User: The target is ribonuclease VapC from Actinomycetota.

Target sequence: MIVADTTVWVDFLRGREAPHVVELTSLIAEDAGIALTDVILAEVLQGLRTDQEARRLERQLRAFDILRLRDLQDFTRAAALYRAARSKGHTIRRTLDCLIASVCIRERVPILHNDADFDRLAVTTDLLVHEPGATVADG

Starting minibinder: MSKYQKAKRRIRRALREYRRLYGVGNDPTADQFEDFLIAYFKREGDSEDKIEELIKIYQLIAFALGPNLFRRL

The predicted pose of the binder on its target:
């Protein structure tokens, strides 16, 4: 199972040609496990112009696994992740990235992304990163 | 299985039926196959809400795979 971050979904929907978009396309083409978090769903939908577009995309994205924030431990873990990165000299730009990472760590699920915050978290915490091209295609 | 994997299996089954009816090498356009899918799922007894859900998933797959839709589906 792989979580695709907001940056991956946004670039995919814009039709951008980039390694992380090619990887998401391969996961969609294969029977690979694709997931989002509830925070990622919110961030992708907030970027749309109309309620109609948001409802259409929500229906599509809800076909994948949605990993949820569950209890206060997810939030305190997110805060600890932020402090761990800062203690190693890395400032996380977006607090929501720590909430996303908290869920990914709890579930032991790697994240596919194009956001330096997740690389900073991966070198300072237990966050796993899925690199483009690391997925073996099912034939 | 996720909703996506289940939907994709059903859409693949519909493509096999299309090819059985019209011949291998006579694949439709993405829009023509959408119309075929609507009729196919109606015959399967799916509700209007379920058909709309399945068609939204098909549209995502078609967007992702582009000109390779029927080769990779």
């Amino acid at each position: 199972m792989i979580v695709a971050d907001t940056t991956v979904w946004v670039d995919f929907l814009r039709g951008r040609e980039a390694p992380h978009v090619v990887e998401l396309t391969s996961l969609i083409a294969e029977d690979a496990g694709i997931a989002l978090t509830d925070v990622i769903l919110a961030e992708v939908l907030q970027g749309l112009r109309t309620d109609q577009e948001a409802r259409r995309l929500e229906r599509q994205l809800r076909a994948f696994d949605i990993l949820r924030l569950r209890d206060l431990q997810d939030f305190t873990r997110a805060a600890a992740l932020y402090r761990a990165a800062r203690s190693k000299g890395h400032t996380i730009r977006r607090t929501l990235d720590c909430l996303i990472a908290s869920v990914c760590i709890r579930e032991r699920v790697p994240i596919l992304h194009n956001d330096a915050d997740f690389d900073r978290l991966a070198v300072t915490t237990d966050l796993l990163v899925h690199e483009p091209g690391a997925t073996v295609a099912d034939g | 299985m996720s909703k996506y994997q289940k939907a994709k299996r059903r859409i693949r089954r519909a493509l096999r039926e299309y090819r059985r009816l019209y011949g291998v090498g006579n694949d439709p356009t993405a829009d023509q196959f959408e119309d075929f899918l609507i009729a196919y799922f109606k015959r399967e007894g799916d509700s209007e809400d379920k058909i709309e859900e399945l068609i939204k998933i098909y549209q995502l797959i078609a967007f992702a795979l582009g000109p390779n839709l029927f080769r990779r589906l």

Reply: Every structure and binding effect described here is computed, not measured.

User: What happens when the binder takes the swaps Arg12→Gln and Phe63→Met?

Reply: In the binder's first helix, Arg12 forms a salt bridge with target Asp31, while Phe63, in the third, rests against target Phe12 and Leu13. The design is predicted to bind far worse, with no reliable placement on the target. Losing either the charge pair or the aromatic ring could be responsible.

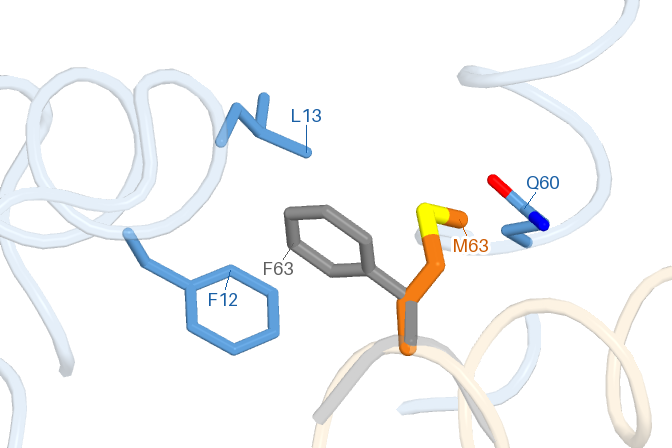
Phe63→Met overlaid on the earlier pose near target Phe12, Leu13 and Gln60, with the old side chain gray, the new one orange and target residues blue. These views use one predicted model apiece and draw its polar contacts as dashes; a bond that most other predictions lack is treated as absent in the text.

User: What about Lys56→Ala?

Reply: Lys56, in the third helix, lies against target Arg56, and its backbone hydrogen-bonds to target Gln60. The swap is predicted to boost binding greatly. Alanine keeps the backbone bond and probably relieves repulsion between two positive side chains. This design becomes the current lead.

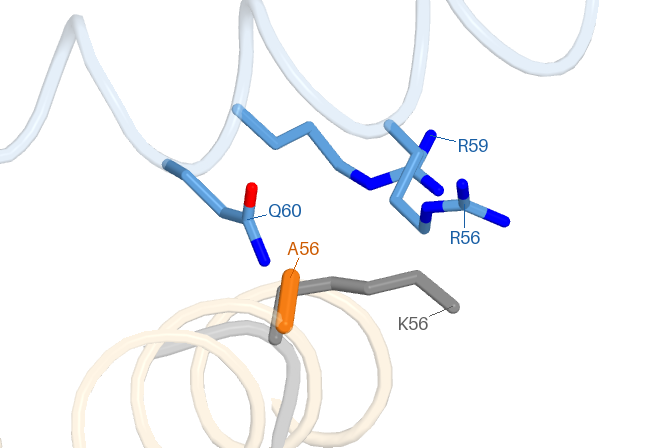
Lys56→Ala with target Arg56, Arg59 and Gln60.

User: And Lys3→Glu with Ala64→Val?

Reply: Lys3 sits against target Ala63, their backbones hydrogen-bonded, and binder Ala64 meets target Phe12 and Ile28. The pair is predicted to be tolerated, without displacing the lead. Glutamate keeps lysine's contacts and valine also reaches target Ala29. That gain may be offset as binder Tyr4 and Lys8 lose hydrogen bonds to the backbone of target Ile28.

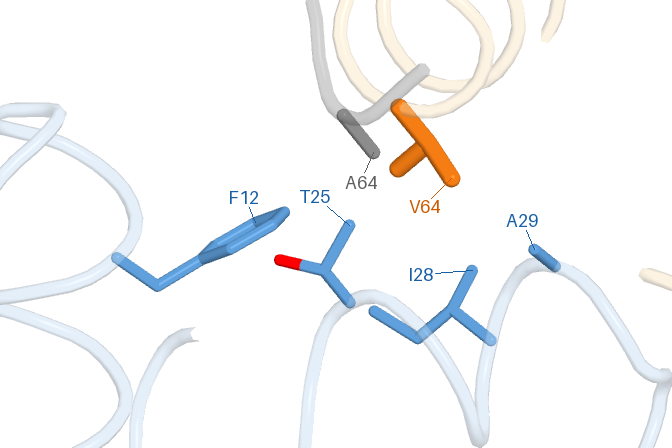
Ala64→Val with target Phe12, Thr25, Ile28 and Ala29.

User: How do Lys8→Glu and Leu60→Lys fare?

Reply: Lys8 pairs with target Asp31 and hydrogen-bonds to the backbone of target Ile28 and Ala29. Leu60 nestles among target Phe12, Gln60 and Phe64. The swaps are predicted to be severely damaging, leaving no dependable bound structure. Glutamate would face a like charge and lysine would bring charge into a greasy patch, so either could be the cause.

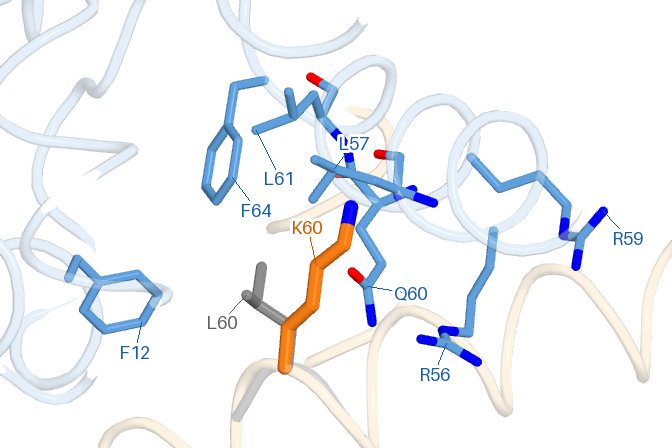
Leu60→Lys overlaid on the earlier pose, with target Phe12, Gln60 and Phe64.

User: What do Ile57→Gln and Leu60→Met do?

Reply: Ile57 covers target Ala63, close to where Leu60 meets the target's phenylalanines. This design is predicted to bind much worse, and its position on the target is uncertain. Glutamine is polar and methionine more flexible than leucine, so the patch may need firm hydrophobic shapes, though the two effects cannot be separated.

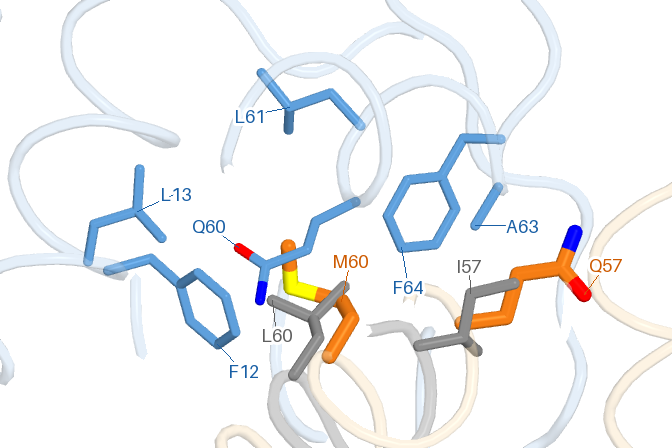
Leu60→Met and Ile57→Gln with target Phe12, Gln60, Ala63 and Phe64.

User: What about Ser2→Val with Phe63→Tyr?

Reply: Ser2, ahead of the first helix, only grazes target Ala63, and Phe63 lies on target Phe12 and Leu13. Binding is predicted to be about the same, so the lead stands. Valine remains peripheral, while tyrosine keeps the ring contacts and hydrogen-bonds to the backbone of target Phe12, Leu13 and Gly15. Binder Lys3 loses its backbone bond to target Ala63, perhaps cancelling any gain.

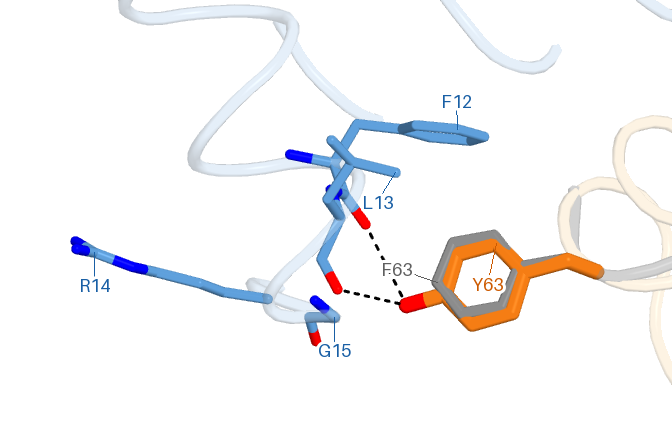
Phe63→Tyr with target Phe12, Leu13, Arg14 and Gly15.

User: And Ala64→Val alone?

Reply: Alanine's methyl group touches target Phe12 and Ile28. The swap is predicted to be neutral and is not kept. Valine again reaches target Ala29, and binder Tyr4 and Lys8 again lose their bonds to target Ile28. The extra bulk seems to trade hydrogen bonding for hydrophobic contact.

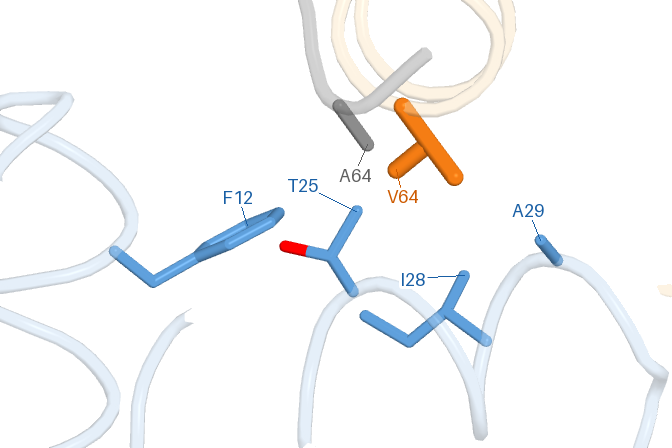
Ala64→Val with target Phe12, Thr25, Ile28 and Ala29.

User: What comes of Lys3→Tyr and Tyr4→Met?

Reply: Both original residues make backbone hydrogen bonds with target Ala63. Tyr4 also lies against target Ile28, Ala63 and Phe64 and bonds to the Ile28 backbone. The pair is predicted to be tolerated, and the lead is unchanged. The new Tyr3 touches target Ala63 without the bond, while Met4 gives up Ile28 but keeps the rest, which apparently suffices.

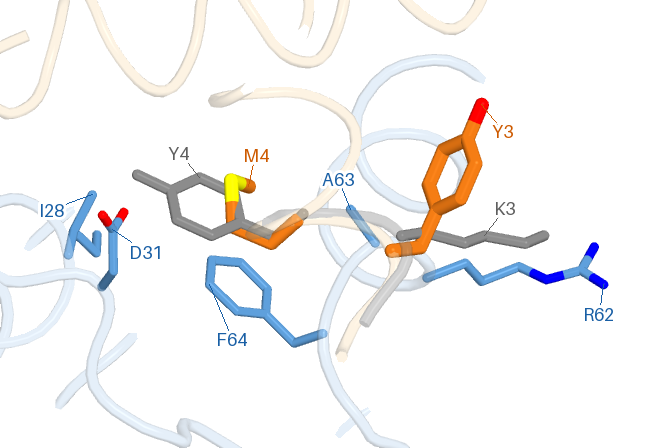
Tyr4→Met and Lys3→Tyr with target Ile28, Ala63 and Phe64.

User: How about Ile57→Ala and Arg72→Ala?

Reply: Ile57 rests on target Ala63, and Arg72, in the binder's tail, brushes target Thr25, Ser26 and Ala29. The swaps are predicted to diminish binding and are dropped. Ala57 hardly reaches target Ala63, Ala72 only skims target Ala29, and binder Ala56 loses its bond to target Gln60. Lost hydrophobic cover at position 57 is plausible, but Arg72 may matter too.

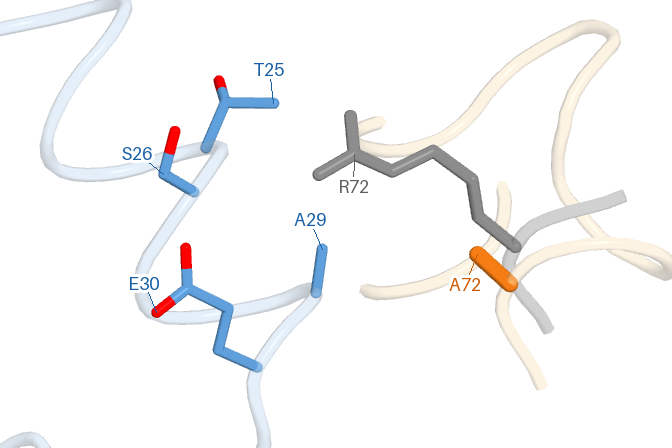
Arg72→Ala with target Thr25, Ser26, Ala29 and Glu30.

User: And Lys3→Phe with Gln59→Leu?

Reply: Lys3 has its backbone bond to target Ala63, while Gln59, in the third helix, lightly touches target Arg56 and Gln60. The design is predicted to bind far worse. Phe3 stays against target Ala63 without the bond, and Leu59 only grazes target Gln60. Since tyrosine is tolerated at position 3, suspicion falls on leucine in polar surroundings, though these small contact changes hardly explain the drop.

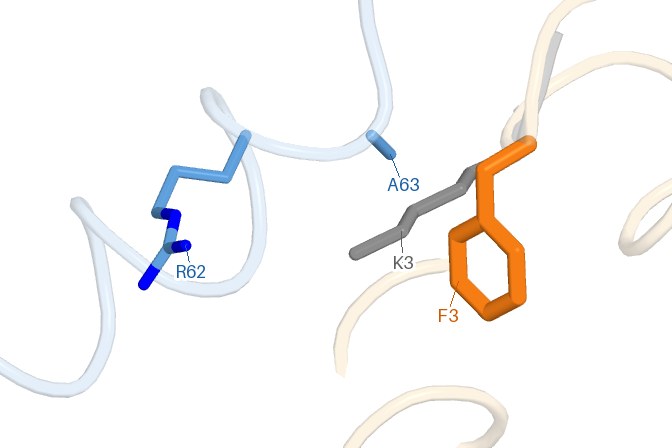
Lys3→Phe with target Arg62 and Ala63.

User: What does Ala64→Gly do?

Reply: Ala64 fits against target Phe12 and Ile28. Removing its methyl group is predicted to be damaging, so the lead holds. Glycine makes only faint contact with target Phe12 and Thr25. It probably leaves a gap and may also loosen the helix.

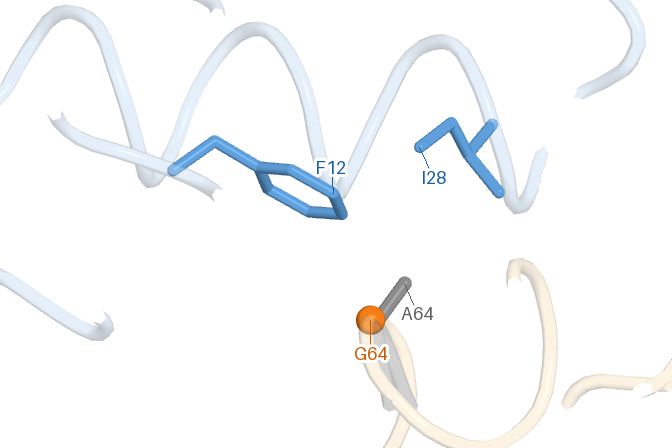
Ala64→Gly with target Phe12 and Ile28.

User: What about Lys3→Ile and Leu15→Phe?

Reply: Lys3 touches and bonds to target Ala63, whereas Leu15, further along the first helix, has no lasting target contact. Predicted binding is essentially unchanged, and neither swap is kept. Isoleucine preserves lysine's contacts and Phe15 stays out of the interface, consistent with the lack of effect.

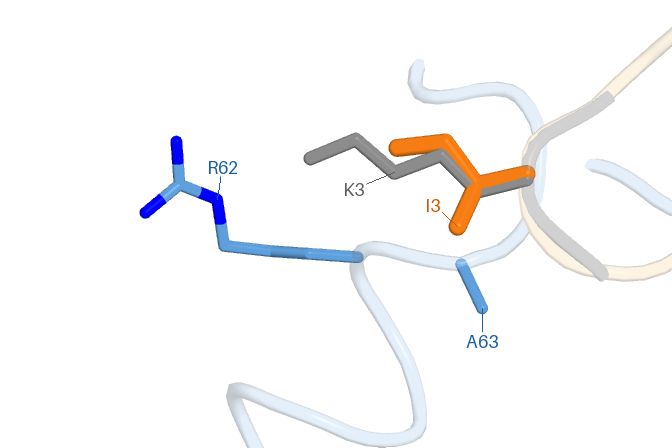
Lys3→Ile with target Arg62 and Ala63.

User: And Lys8→His with Leu60→His?

Reply: Lys8 supplies a salt bridge to target Asp31, and Leu60 sits against target Phe12 and Phe64. The pair is predicted to diminish binding sharply, and no trustworthy complex emerges. Histidine is shorter than lysine and mostly uncharged, and it is more polar than leucine, so it plausibly suits neither site.

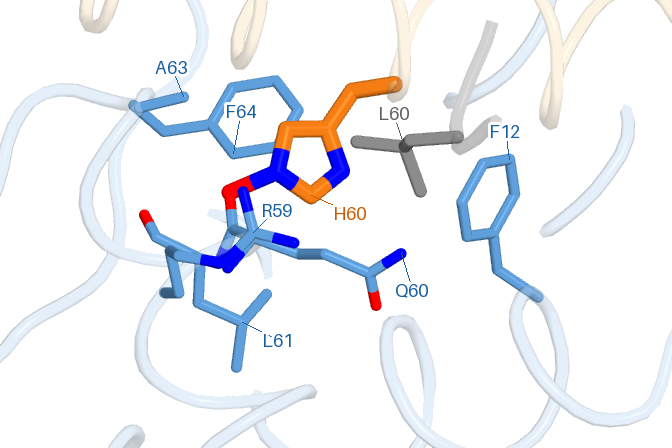
Leu60→His with target Phe12, Gln60, Ala63 and Phe64.

User: What happens with Phe63→Tyr and Ala64→Val together?

Reply: These neighbours share target Phe12, with Phe63 also touching target Leu13 and Ala64 touching target Ile28. The combination is predicted to be advantageous and becomes the current lead. Tyrosine bonds to the backbone of target Phe12, valine reaches target Ala29, and binder Asp49 gains a salt bridge with target Arg59, although binder Tyr4, Gln5 and Lys8 lose hydrogen bonds. Neither swap helps in the earlier designs, so together they may seat the helix differently.

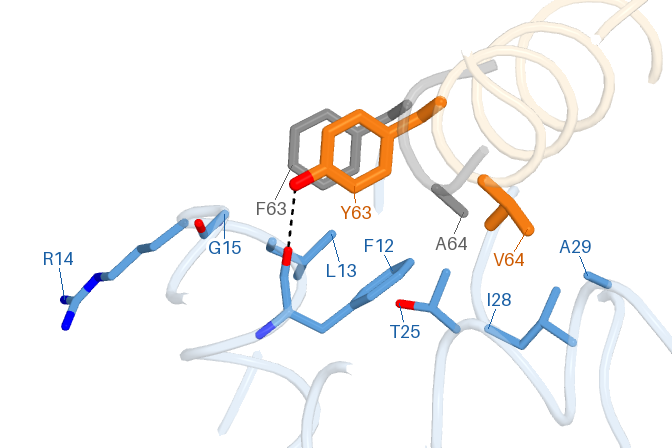
Ala64→Val and Phe63→Tyr with target Phe12, Leu13, Ile28 and Ala29.

User: What about Asp49→Val and Arg72→Ile?

Reply: Asp49, early in the third helix, pairs with target Arg59, and Arg72 just skims target Ala29. The design is predicted to bind worse and is set aside. Neither new residue holds a target contact. The lost salt bridge may contribute, but Arg72 is also replaced in an earlier weakened design.

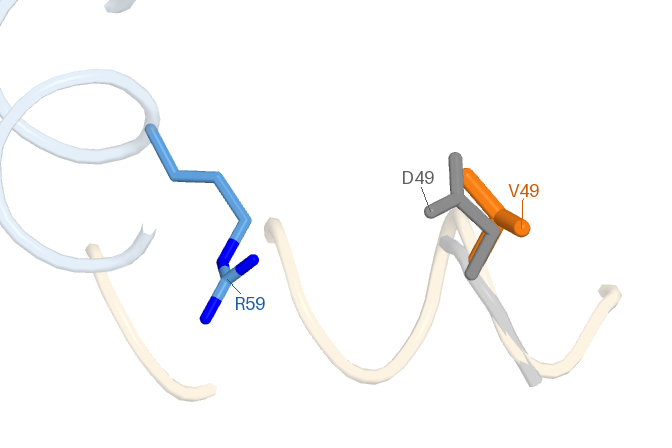
Asp49→Val with target Arg59.

User: And Ser2→Ala with Val64→Ala?

Reply: Ser2 brushes target Ala63, while Val64 spans target Phe12, Ile28 and Ala29. These swaps are predicted to diminish binding, so the lead remains. Ala2 stays marginal and Ala64 loses target Ala29. The first helix regains its hydrogen bonds, but binder Asp49 and Glu52 lose their salt bridges to target Arg59. Valine therefore seems useful alongside Tyr63, though position 2 also changes.

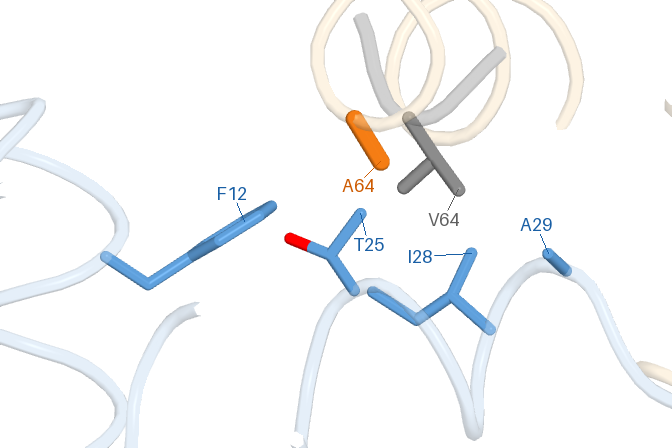
Val64→Ala with target Phe12, Thr25, Ile28 and Ala29.

User: How do Ser2→Thr and Lys3→Ile fare?

Reply: In the current lead, Ser2 grazes target Ala63 and Lys3 touches it without a backbone bond. The design is predicted to bind better and takes over as the lead. Ile3 restores that bond, Thr2 brushes target Ala63 and Asp65, and binder Tyr4 bonds to target Ile28 again. The two branched residues may steady this end of the binder, though neither can be credited alone.

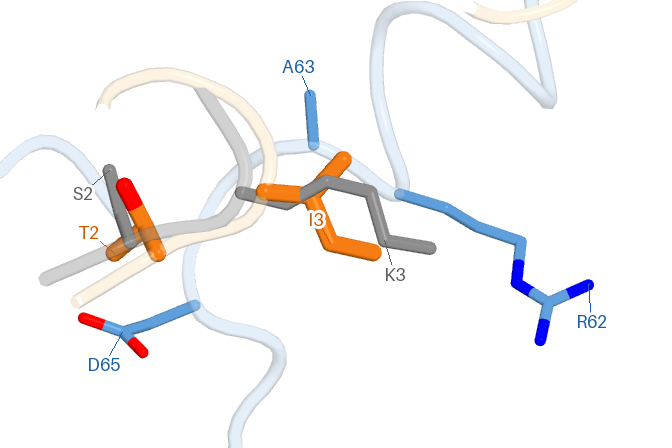
Lys3→Ile and Ser2→Thr with target Arg62, Ala63 and Asp65.

User: What about Asp49→Glu and Tyr63→Lys?

Reply: Asp49 pairs with target Arg59, and Tyr63 lies against target Phe12 and bonds to its backbone. The swaps are predicted to be tolerated, with no gain, and are not kept. Glu49 has no steady contact, Lys63 still leans on target Phe12, and binder Val64 picks up target Thr25. Lysine's hydrocarbon stretch may stand in for the ring, and the Asp49 bridge appears dispensable here.

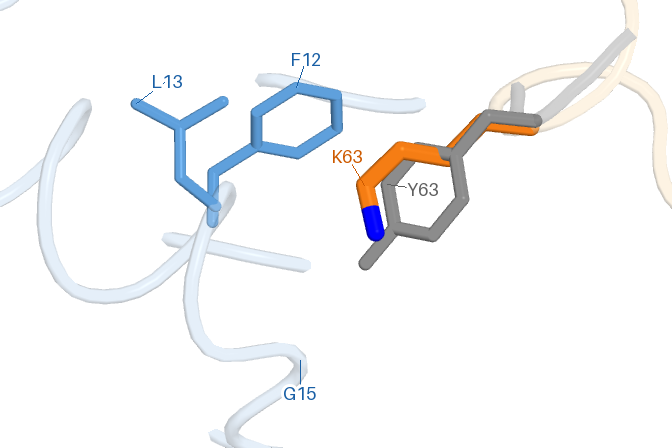
Tyr63→Lys with target Phe12, Leu13 and Gly15.

User: Which design comes out best overall?

Reply: The one carrying Ser2→Thr, Lys3→Ile, Lys56→Ala, Phe63→Tyr and Ala64→Val. It is predicted to bind far better than the starting design, with a confidently modelled interface.

Final sequence: MTIYQKAKRRIRRALREYRRLYGVGNDPTADQFEDFLIAYFKREGDSEDKIEELIAIYQLIAYVLGPNLFRRL

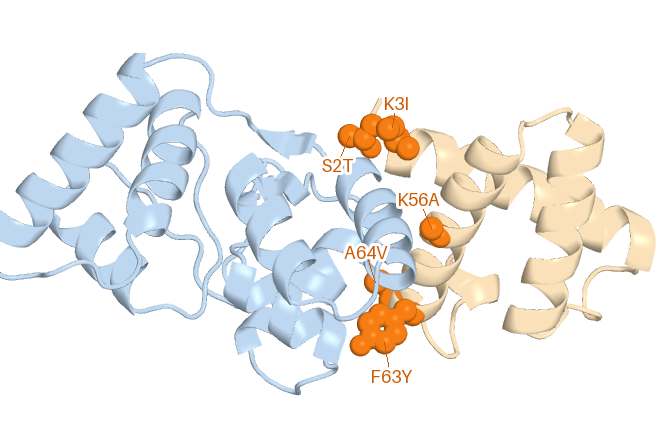
The whole final complex, with the target pale blue, the binder pale orange and side chains that differ from the start as orange spheres.

User: What does this target want from a binder?

Reply: The predictions favor hydrophobic cover from the third helix: Leu60 against target Phe12 and Phe64, Ile57 over target Ala63, and Val64 against target Phe12, Ile28 and Ala29, accompanied by Tyr63. Every design replacing Leu60 is predicted to bind far worse, though each carries a second swap.

Around that core, they favor a small, uncharged residue at binder position 56, acidic Glu52 and perhaps Asp49 near target Arg59, and polar Gln59 near target Arg56. At the start of the binder, they favor Thr2 with Ile3, backbone bonds from positions 3 and 4 to target Ala63, and positive Lys8 facing target Asp31.

The clearest things to avoid are lysine at position 56 and glycine at 64. Paired swaps also argue against polar or charged residues at 57 and 60, and against removing the positive charges near target Asp31.